# Tuning a minibinder against a bacterial IPExxxVDY family protein

The target was an IPExxxVDY family protein from Bacteria.

Target sequence: MELDYIANINGHDENLVRLYNFNKAEAIKFRNLLKETIIEKRQKLDLSEVDFIEPRNCNLIFGLFKSDEGILTKDNETFFCILTLSGFETMLKLIAPFCEKETRSYQYLYDIDNPTDLLFCPSATSYEE

Starting minibinder: MIIVMMVPKDKESFKKLHLFKKYAKEIIKELEEYGIKDYLNVSFELVNGKLILREIYSEKLDKEEIKKLLEKIVKKIQ

Structure prediction before any mutation:
């Protein structure tokens, strides 16, 4: 499973943090890690500490908050995905199809009006100009 | 819960992410307004600006009825 950041992905000022290049087994590992850390333990999850996740050009930290903020950053290098408990529970439901079978489809992991989106995409397809 | 997913084709799919996001929201809204309450997972591909239904997964819902409903929704939003 790889992690990257792509600025201005489609010429519409949309930025993308992406979790990509993974199979069903890695989706299950990620879902279990997210559930255990955020939902059960109520702790932040720093993806730089996760052995099956390869950061390419950024880091991502998941954190609980009182409101759904989405992805925040000050430097475009370290990103914080800040959601409520309910927001993370919804994220787990959006991940579930990837844990049930191998799929080529992609899914946004939250729906917040934020210039940066979080994409969950099994494909190894790289965005290259 | 209604899940709408998009099938990537290549770098062209990434150029159209904003359209997938927009259409996914509209499809979910239409399905909720129709009264779909059971689990439904559907996937689409965007081909030449048109939504093409690729897959329907549901344990309880009739796939043929859902296919017909989705065809009406796609025609309405496009």
């Amino acid at each position: 499973m790889e992690l990257d950041y792509i600025a201005n992905i489609n010429g519409h000022d949309e930025n993308l943090v992406r979790l990509y290049n993974f199979n069903k087994a890695e989706a299950i590992k990620f879902r279990n890690l997210l559930k255990e850390t955020i939902i059960e333990k109520r702790q932040k999850l720093d993806l730089s500490e996760v052995d099956f996740i390869e950061p390419r050009n950024c880091n991502l930290i998941f954190g609980l908050f009182k409101s759904d903020e989405g992805i925040l950053t000050k430097d475009n290098e370290t990103f914080f995905c800040i959601l409520t408990l309910s927001g993370f529970e919804t994220m787990l439901k959006l991940i579930a199809p990837f844990c049930e079978k191998e799929t080529r489809s992609y899914q946004y992991l939250y729906d917040i009006d934020n210039p940066t989106d979080l994409l969950f995409c099994p494909s190894a397809t790289s965005y290259e100009e | 819960m209604i899940i709408v997913m998009m099938v990537p084709k290549d770098k062209e799919s990434f150029k159209k992410l904003h359209l997938f996001k927009k259409y996914a929201k509209e499809i979910i809204k239409e399905l909720e307004e129709y009264g779909i309450k059971d689990y439904l997972n559907v996937s689409f591909e965007l081909v030449n600006g048109k939504l093409i239904l690729r897959e329907i997964y549901s344990e309880k819902l009739d796939k043929e009825e859902i296919k017909k409903l989705l065809e009406k929704i796609v025609k309405k939003i496009q």

All structures and outcomes here were predicted by computer, and none was measured in an assay.

## The first helix and the strands

The first variant made the binder change E32→K, at a first-helix position with no lasting target contact. Predicted affinity stayed about level, and the starting design remained the incumbent. The lysine found no partner either, which probably made the charge reversal harmless.

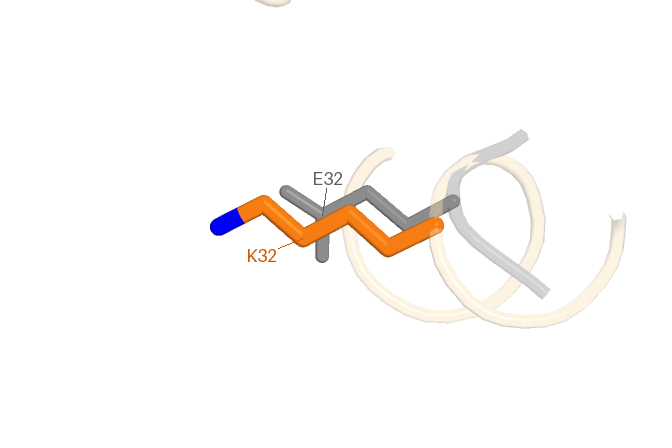
E32→K, old side chain gray and new orange, with no target residue (blue in close-ups) near enough to draw. The close-ups each come from a single predicted structure, whose polar contacts are dashed; the text goes by what most predictions agree on, which may be fewer bonds.

V4→N and K21→Q came together. V4, on the first strand, had a backbone hydrogen bond to target Q107, while helical K21 lay against target Y108 and formed a salt bridge with D117. The variant underperformed badly in silico. No reliable binding arrangement emerged; losing lysine's charge was a plausible cause, though not separable from the strand change.

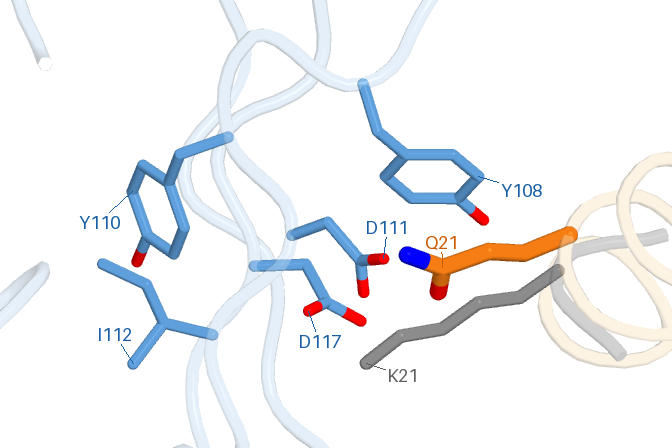
K21→Q near target Y108, D111 and D117.

F20→M replaced a helix residue resting on target Y106. Predicted affinity hardly moved, and the change was not kept. Methionine also reached Y106, and binder K15 met target N10, so an aromatic ring seemed dispensable at position 20.

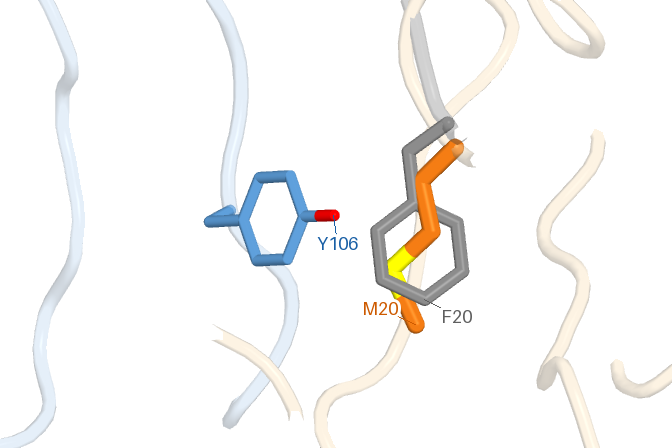
F20→M beside target Y106.

On the second strand, S43→T altered a residue grazing target S105, and L46→F one with no persistent contact. The pair outperformed the start in silico and became the incumbent. Neither position gained a partner, but binder V7 and K15 now touched target S105 and N10 respectively, while binder F14 left target R18. Threonine's preference for strands may have helped, but the contacts gave no clear explanation.

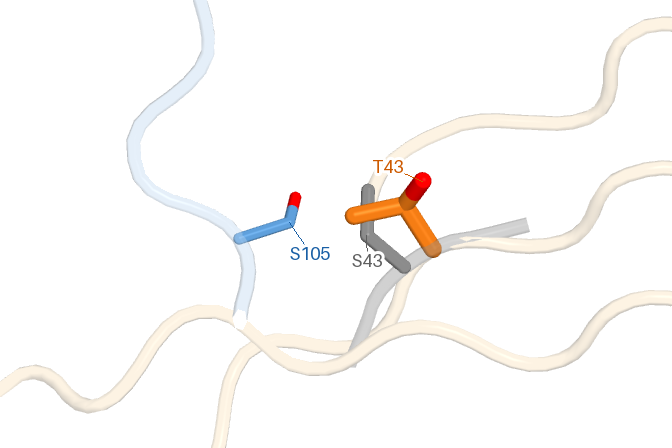
S43→T beside target S105.

## The pairing strand and the helix face

M6→Q was combined with K11→Y. M6 paired backbones with target Y106 and also leaned on it; K11 only brushed target E128. Predicted affinity fell steeply. The binder could not be placed with confidence, leaving no contacts to show which change mattered.

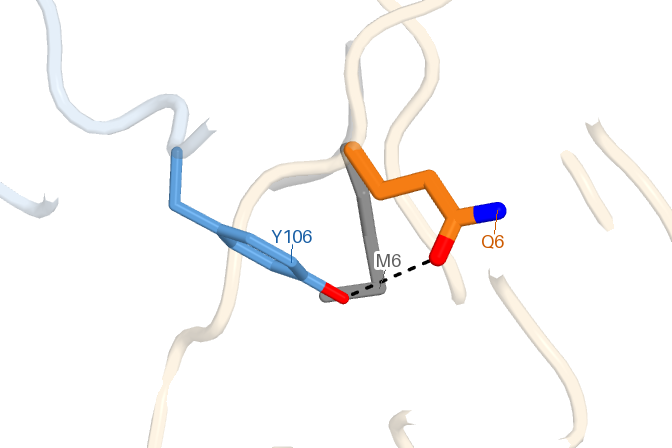
M6→Q next to target Y106.

Next came M5→Q and P8→A. M5 sat against target P97, F98 and S105, and P8, in the following loop, against Y106. In silico, the variant roughly matched the incumbent, which stayed. Glutamine kept only S105, while alanine touched S105 and Y106 and hydrogen-bonded to the backbone of target R104. Alanine has the backbone NH that proline lacks, so a gain there may have offset lost hydrophobic contact.

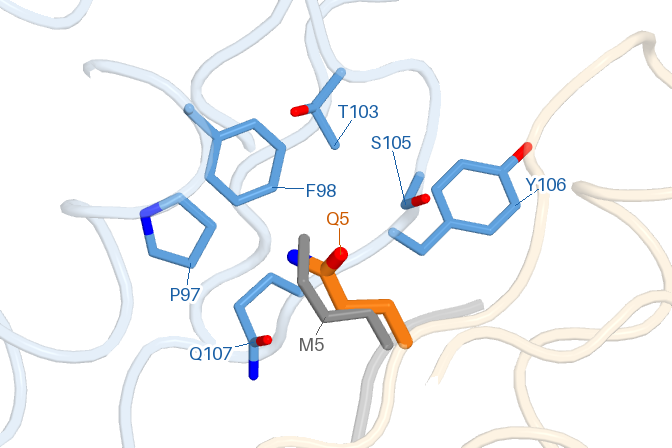
M5→Q with target P97, F98 and S105.

L17→F and K21→A both altered the helix face. L17 touched target Y106 and made a backbone hydrogen bond to Y108, and binder K21 engaged target Y108 and D117. A large drop in predicted affinity followed, with no dependable model of the complex. Crowding by the larger ring, loss of the salt bridge, or both could have been responsible.

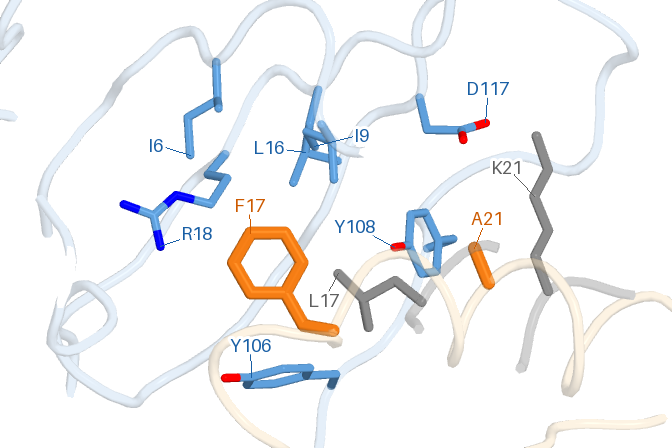
L17→F and K21→A among target I9, Y106, Y108 and D117.

Another variant joined H18→L, at a residue touching target H12, with T43→K, at one skimming target S105. It underperformed the incumbent by a wide margin in silico. Leucine lay against target I9 and E14 instead, and the new lysine came close to target K101. Charge repulsion and a greasy side chain beside an acid were both possible penalties.

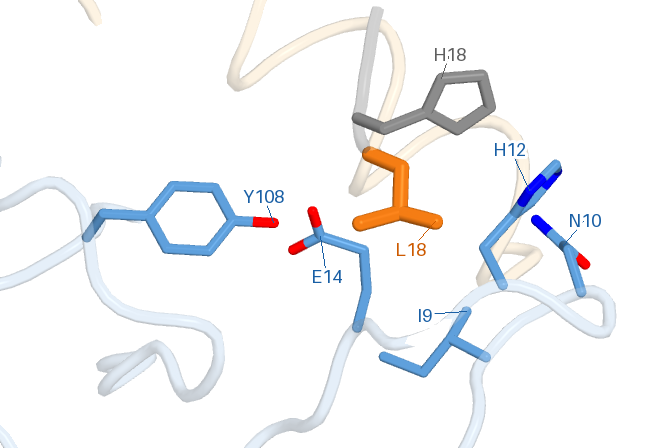
H18→L with target I9, H12 and E14.

## The third strand

Y57→S removed a ring that had no stable contact with the target. Predicted affinity was essentially unchanged, and the incumbent stood. Serine made no contact either, which likely explained the tolerance, although binder L17 slipped off target Y106.

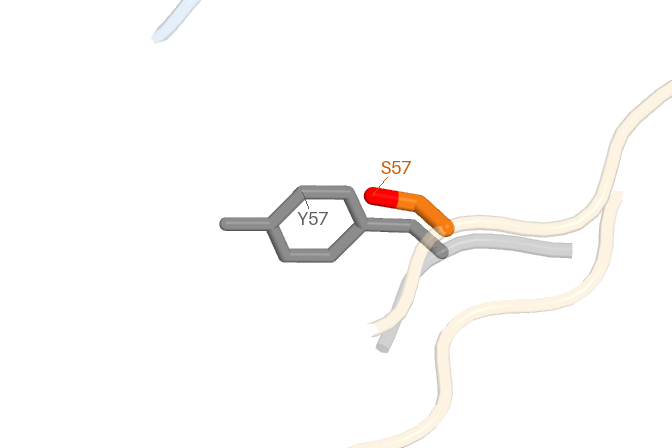
Y57→S, with no target residue close enough to show.

## The N-terminal strand and the adjoining helix

I3→N was tried with K25→Y. I3 rested on target L94, and binder K25 formed a salt bridge with target D111. Predicted affinity fell sharply. Asparagine hydrogen-bonded to target Q107, binder V4 lost its own bond to that residue, and tyrosine had no lasting partner. The new bond apparently could not repay the lost hydrophobic contact and charge pair.

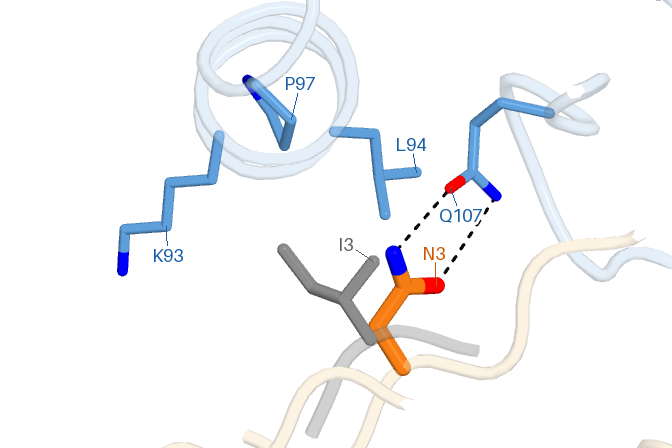
I3→N near target L94, P97 and Q107.

M1→V shortened a residue lying across target K93 and L94, while F20→Y added a hydroxyl to a ring then touching target Y108. In silico, this variant underperformed heavily. Valine retained only K93; tyrosine touched target Y106 and Y108 and hydrogen-bonded to Q107 and the Y106 backbone. Losing L94 or burying the hydroxyl might have cost more than those bonds returned.

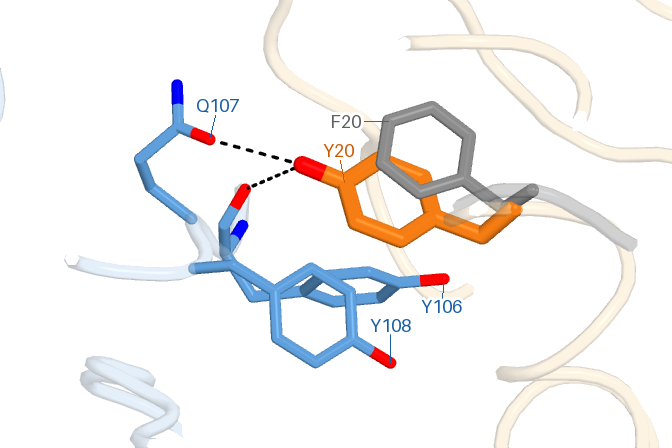
F20→Y with target Y106, Q107 and Y108.

M6→P and K15→P replaced the residue paired with target Y106 and one that touched target N10 and E129, with a backbone hydrogen bond to N10. Predicted affinity plunged, and no trustworthy complex was obtained. Proline cannot donate a backbone hydrogen bond, so it may have disrupted the strand, the helix or both.

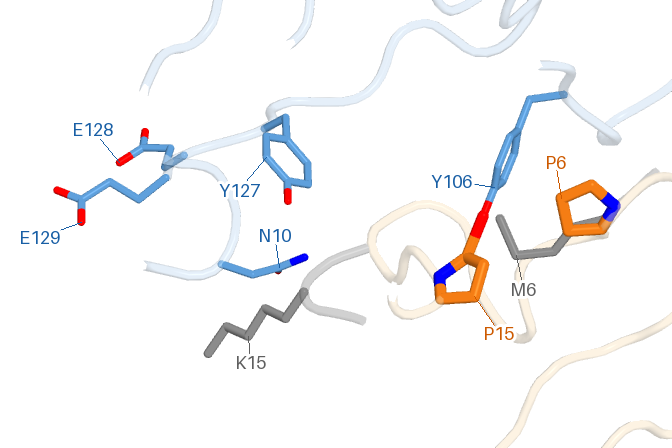
M6→P and K15→P near target N10, Y106 and E129.

## The loop and the surface around target Y106

P8→M, at the loop residue touching target Y106, was paired with Y57→S, still at a position without a partner. Predicted affinity rose, and both changes entered the incumbent. Methionine bonded backbone to backbone with target R104 and reached beyond Y106 to C121 and S123. Y57→S alone had been neutral, pointing to position 8. Alanine had made the same backbone bond without a net gain, albeit alongside M5→Q, so methionine's reach probably mattered.

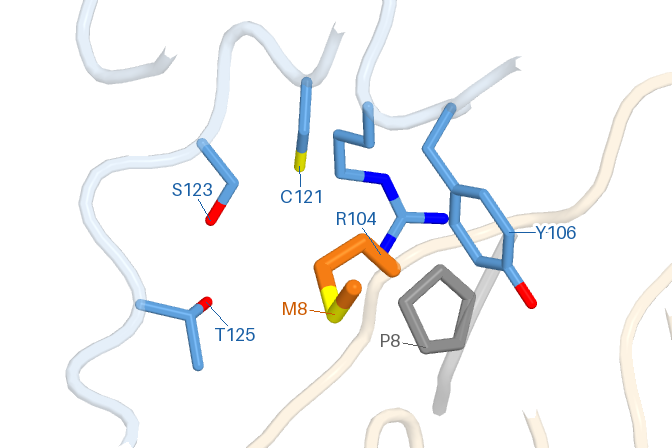
P8→M with target R104, Y106, C121 and S123.

K9→F changed the neighboring loop residue, which had no consistent target contact. The variant greatly underperformed the new incumbent in silico. The binder shifted: phenylalanine took up the R104 backbone bond and the site at target Y106, C121, S123 and T125, while binder M1 lost target K93 and L94. Binder M5 replaced V4 in bonding to target Q107, suggesting that the ring had competed for M8's site and pulled the strand out of register.

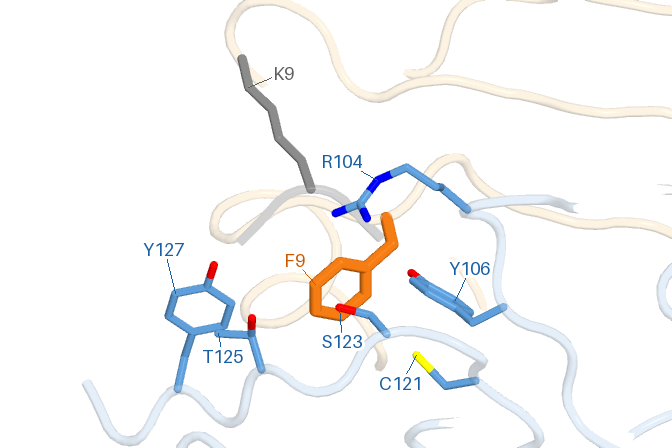
K9→F among target R104, Y106, C121 and T125.

F20→Q exchanged the ring lying against target Y106 and Y108 for an amide. This variant outperformed the incumbent in silico and replaced it. Glutamine kept contact with Y106 and hydrogen-bonded to it, while binder F14 gained target I6 and L16, and binder K15 regained its bond to target N10. A flexible polar group seemed to suit this spot: methionine offered no such bond, and the stiffer tyrosine had been tried only with M1→V.

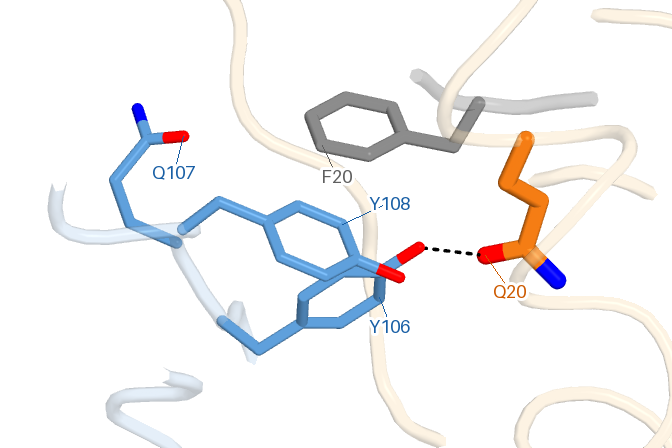
F20→Q beside target Y106, Q107 and Y108.

V7→F and K21→N followed. V7 only skirted target R104, S105 and Y106, whereas binder K21 still held target Y108 and D117. Predicted affinity fell a long way. Phenylalanine settled against R104 and S105, and asparagine kept Y108 but lost the D117 salt bridge. That loss was the likelier cause, since every variant replacing K21 fared very poorly, though each carried a second change.

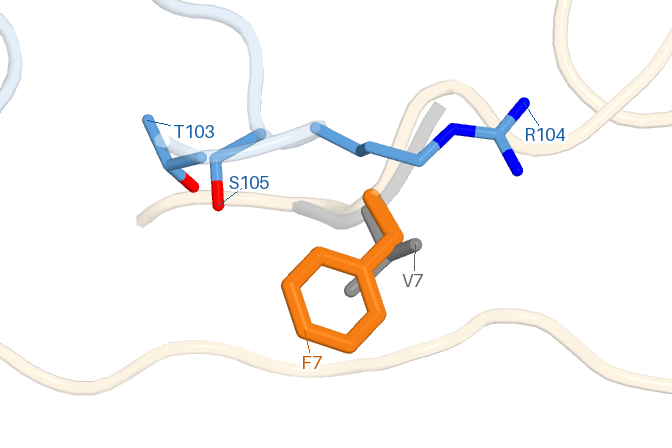
V7→F near target T103, R104 and S105.

V7→L revisited that lightly engaged position together with M8→I, where methionine spanned target Y106, C121, S123 and T125. The pair underperformed in silico. Leucine touched target R104 and S105; isoleucine preserved the R104 backbone bond but lost S123 and T125, and binder F14 lost target I6, I9 and L16. The shorter, branched isoleucine probably filled the site less well, though leucine may have contributed.

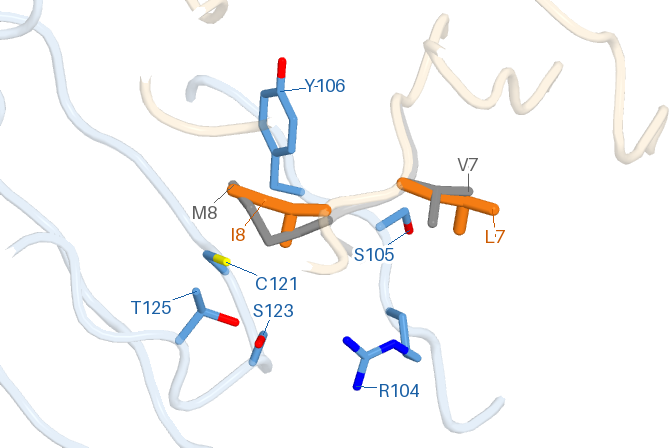
M8→I and V7→L with target R104, S105, Y106, C121, S123 and T125.

## The whole interface

The best design carried P8→M, F20→Q, S43→T, L46→F and Y57→S. It far outperformed the start in silico, with a confidently modelled interface.

Final sequence: MIIVMMVMKDKESFKKLHLQKKYAKEIIKELEEYGIKDYLNVTFEFVNGKLILREISSEKLDKEEIKKLLEKIVKKIQ

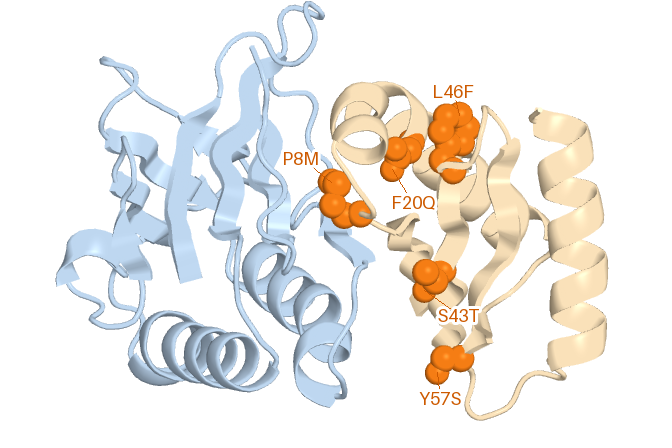
The final complex, target pale blue and binder pale orange, with side chains differing from the start as orange spheres.

The predictions favored a binder strand held in register by backbone hydrogen bonds from V4, M6 and M8 to target Q107, Y106 and R104 respectively. Hydrophobic M1 and M5 covered the target helix from K93 to F98, although glutamine at position 5 was tolerated alongside P8→A. Position 8 did best with a long, unbranched hydrophobic side chain.

On the binder helix, the favored design had aromatic F14 against the target patch around I6, I9 and L16, H18 bonded to target E14, and a flexible hydrogen-bonding residue at position 20. Binder K21, K25 and E55 complemented the charges of target D117, D111 and K101.

The predictions argued against a bulky hydrophobic residue at binder position 9. On evidence from paired changes only, they also disfavored removing the helix's salt bridges, putting proline at positions 6 and 15, trimming hydrophobic contact at positions 1 and 3, and placing positive charge near target K101.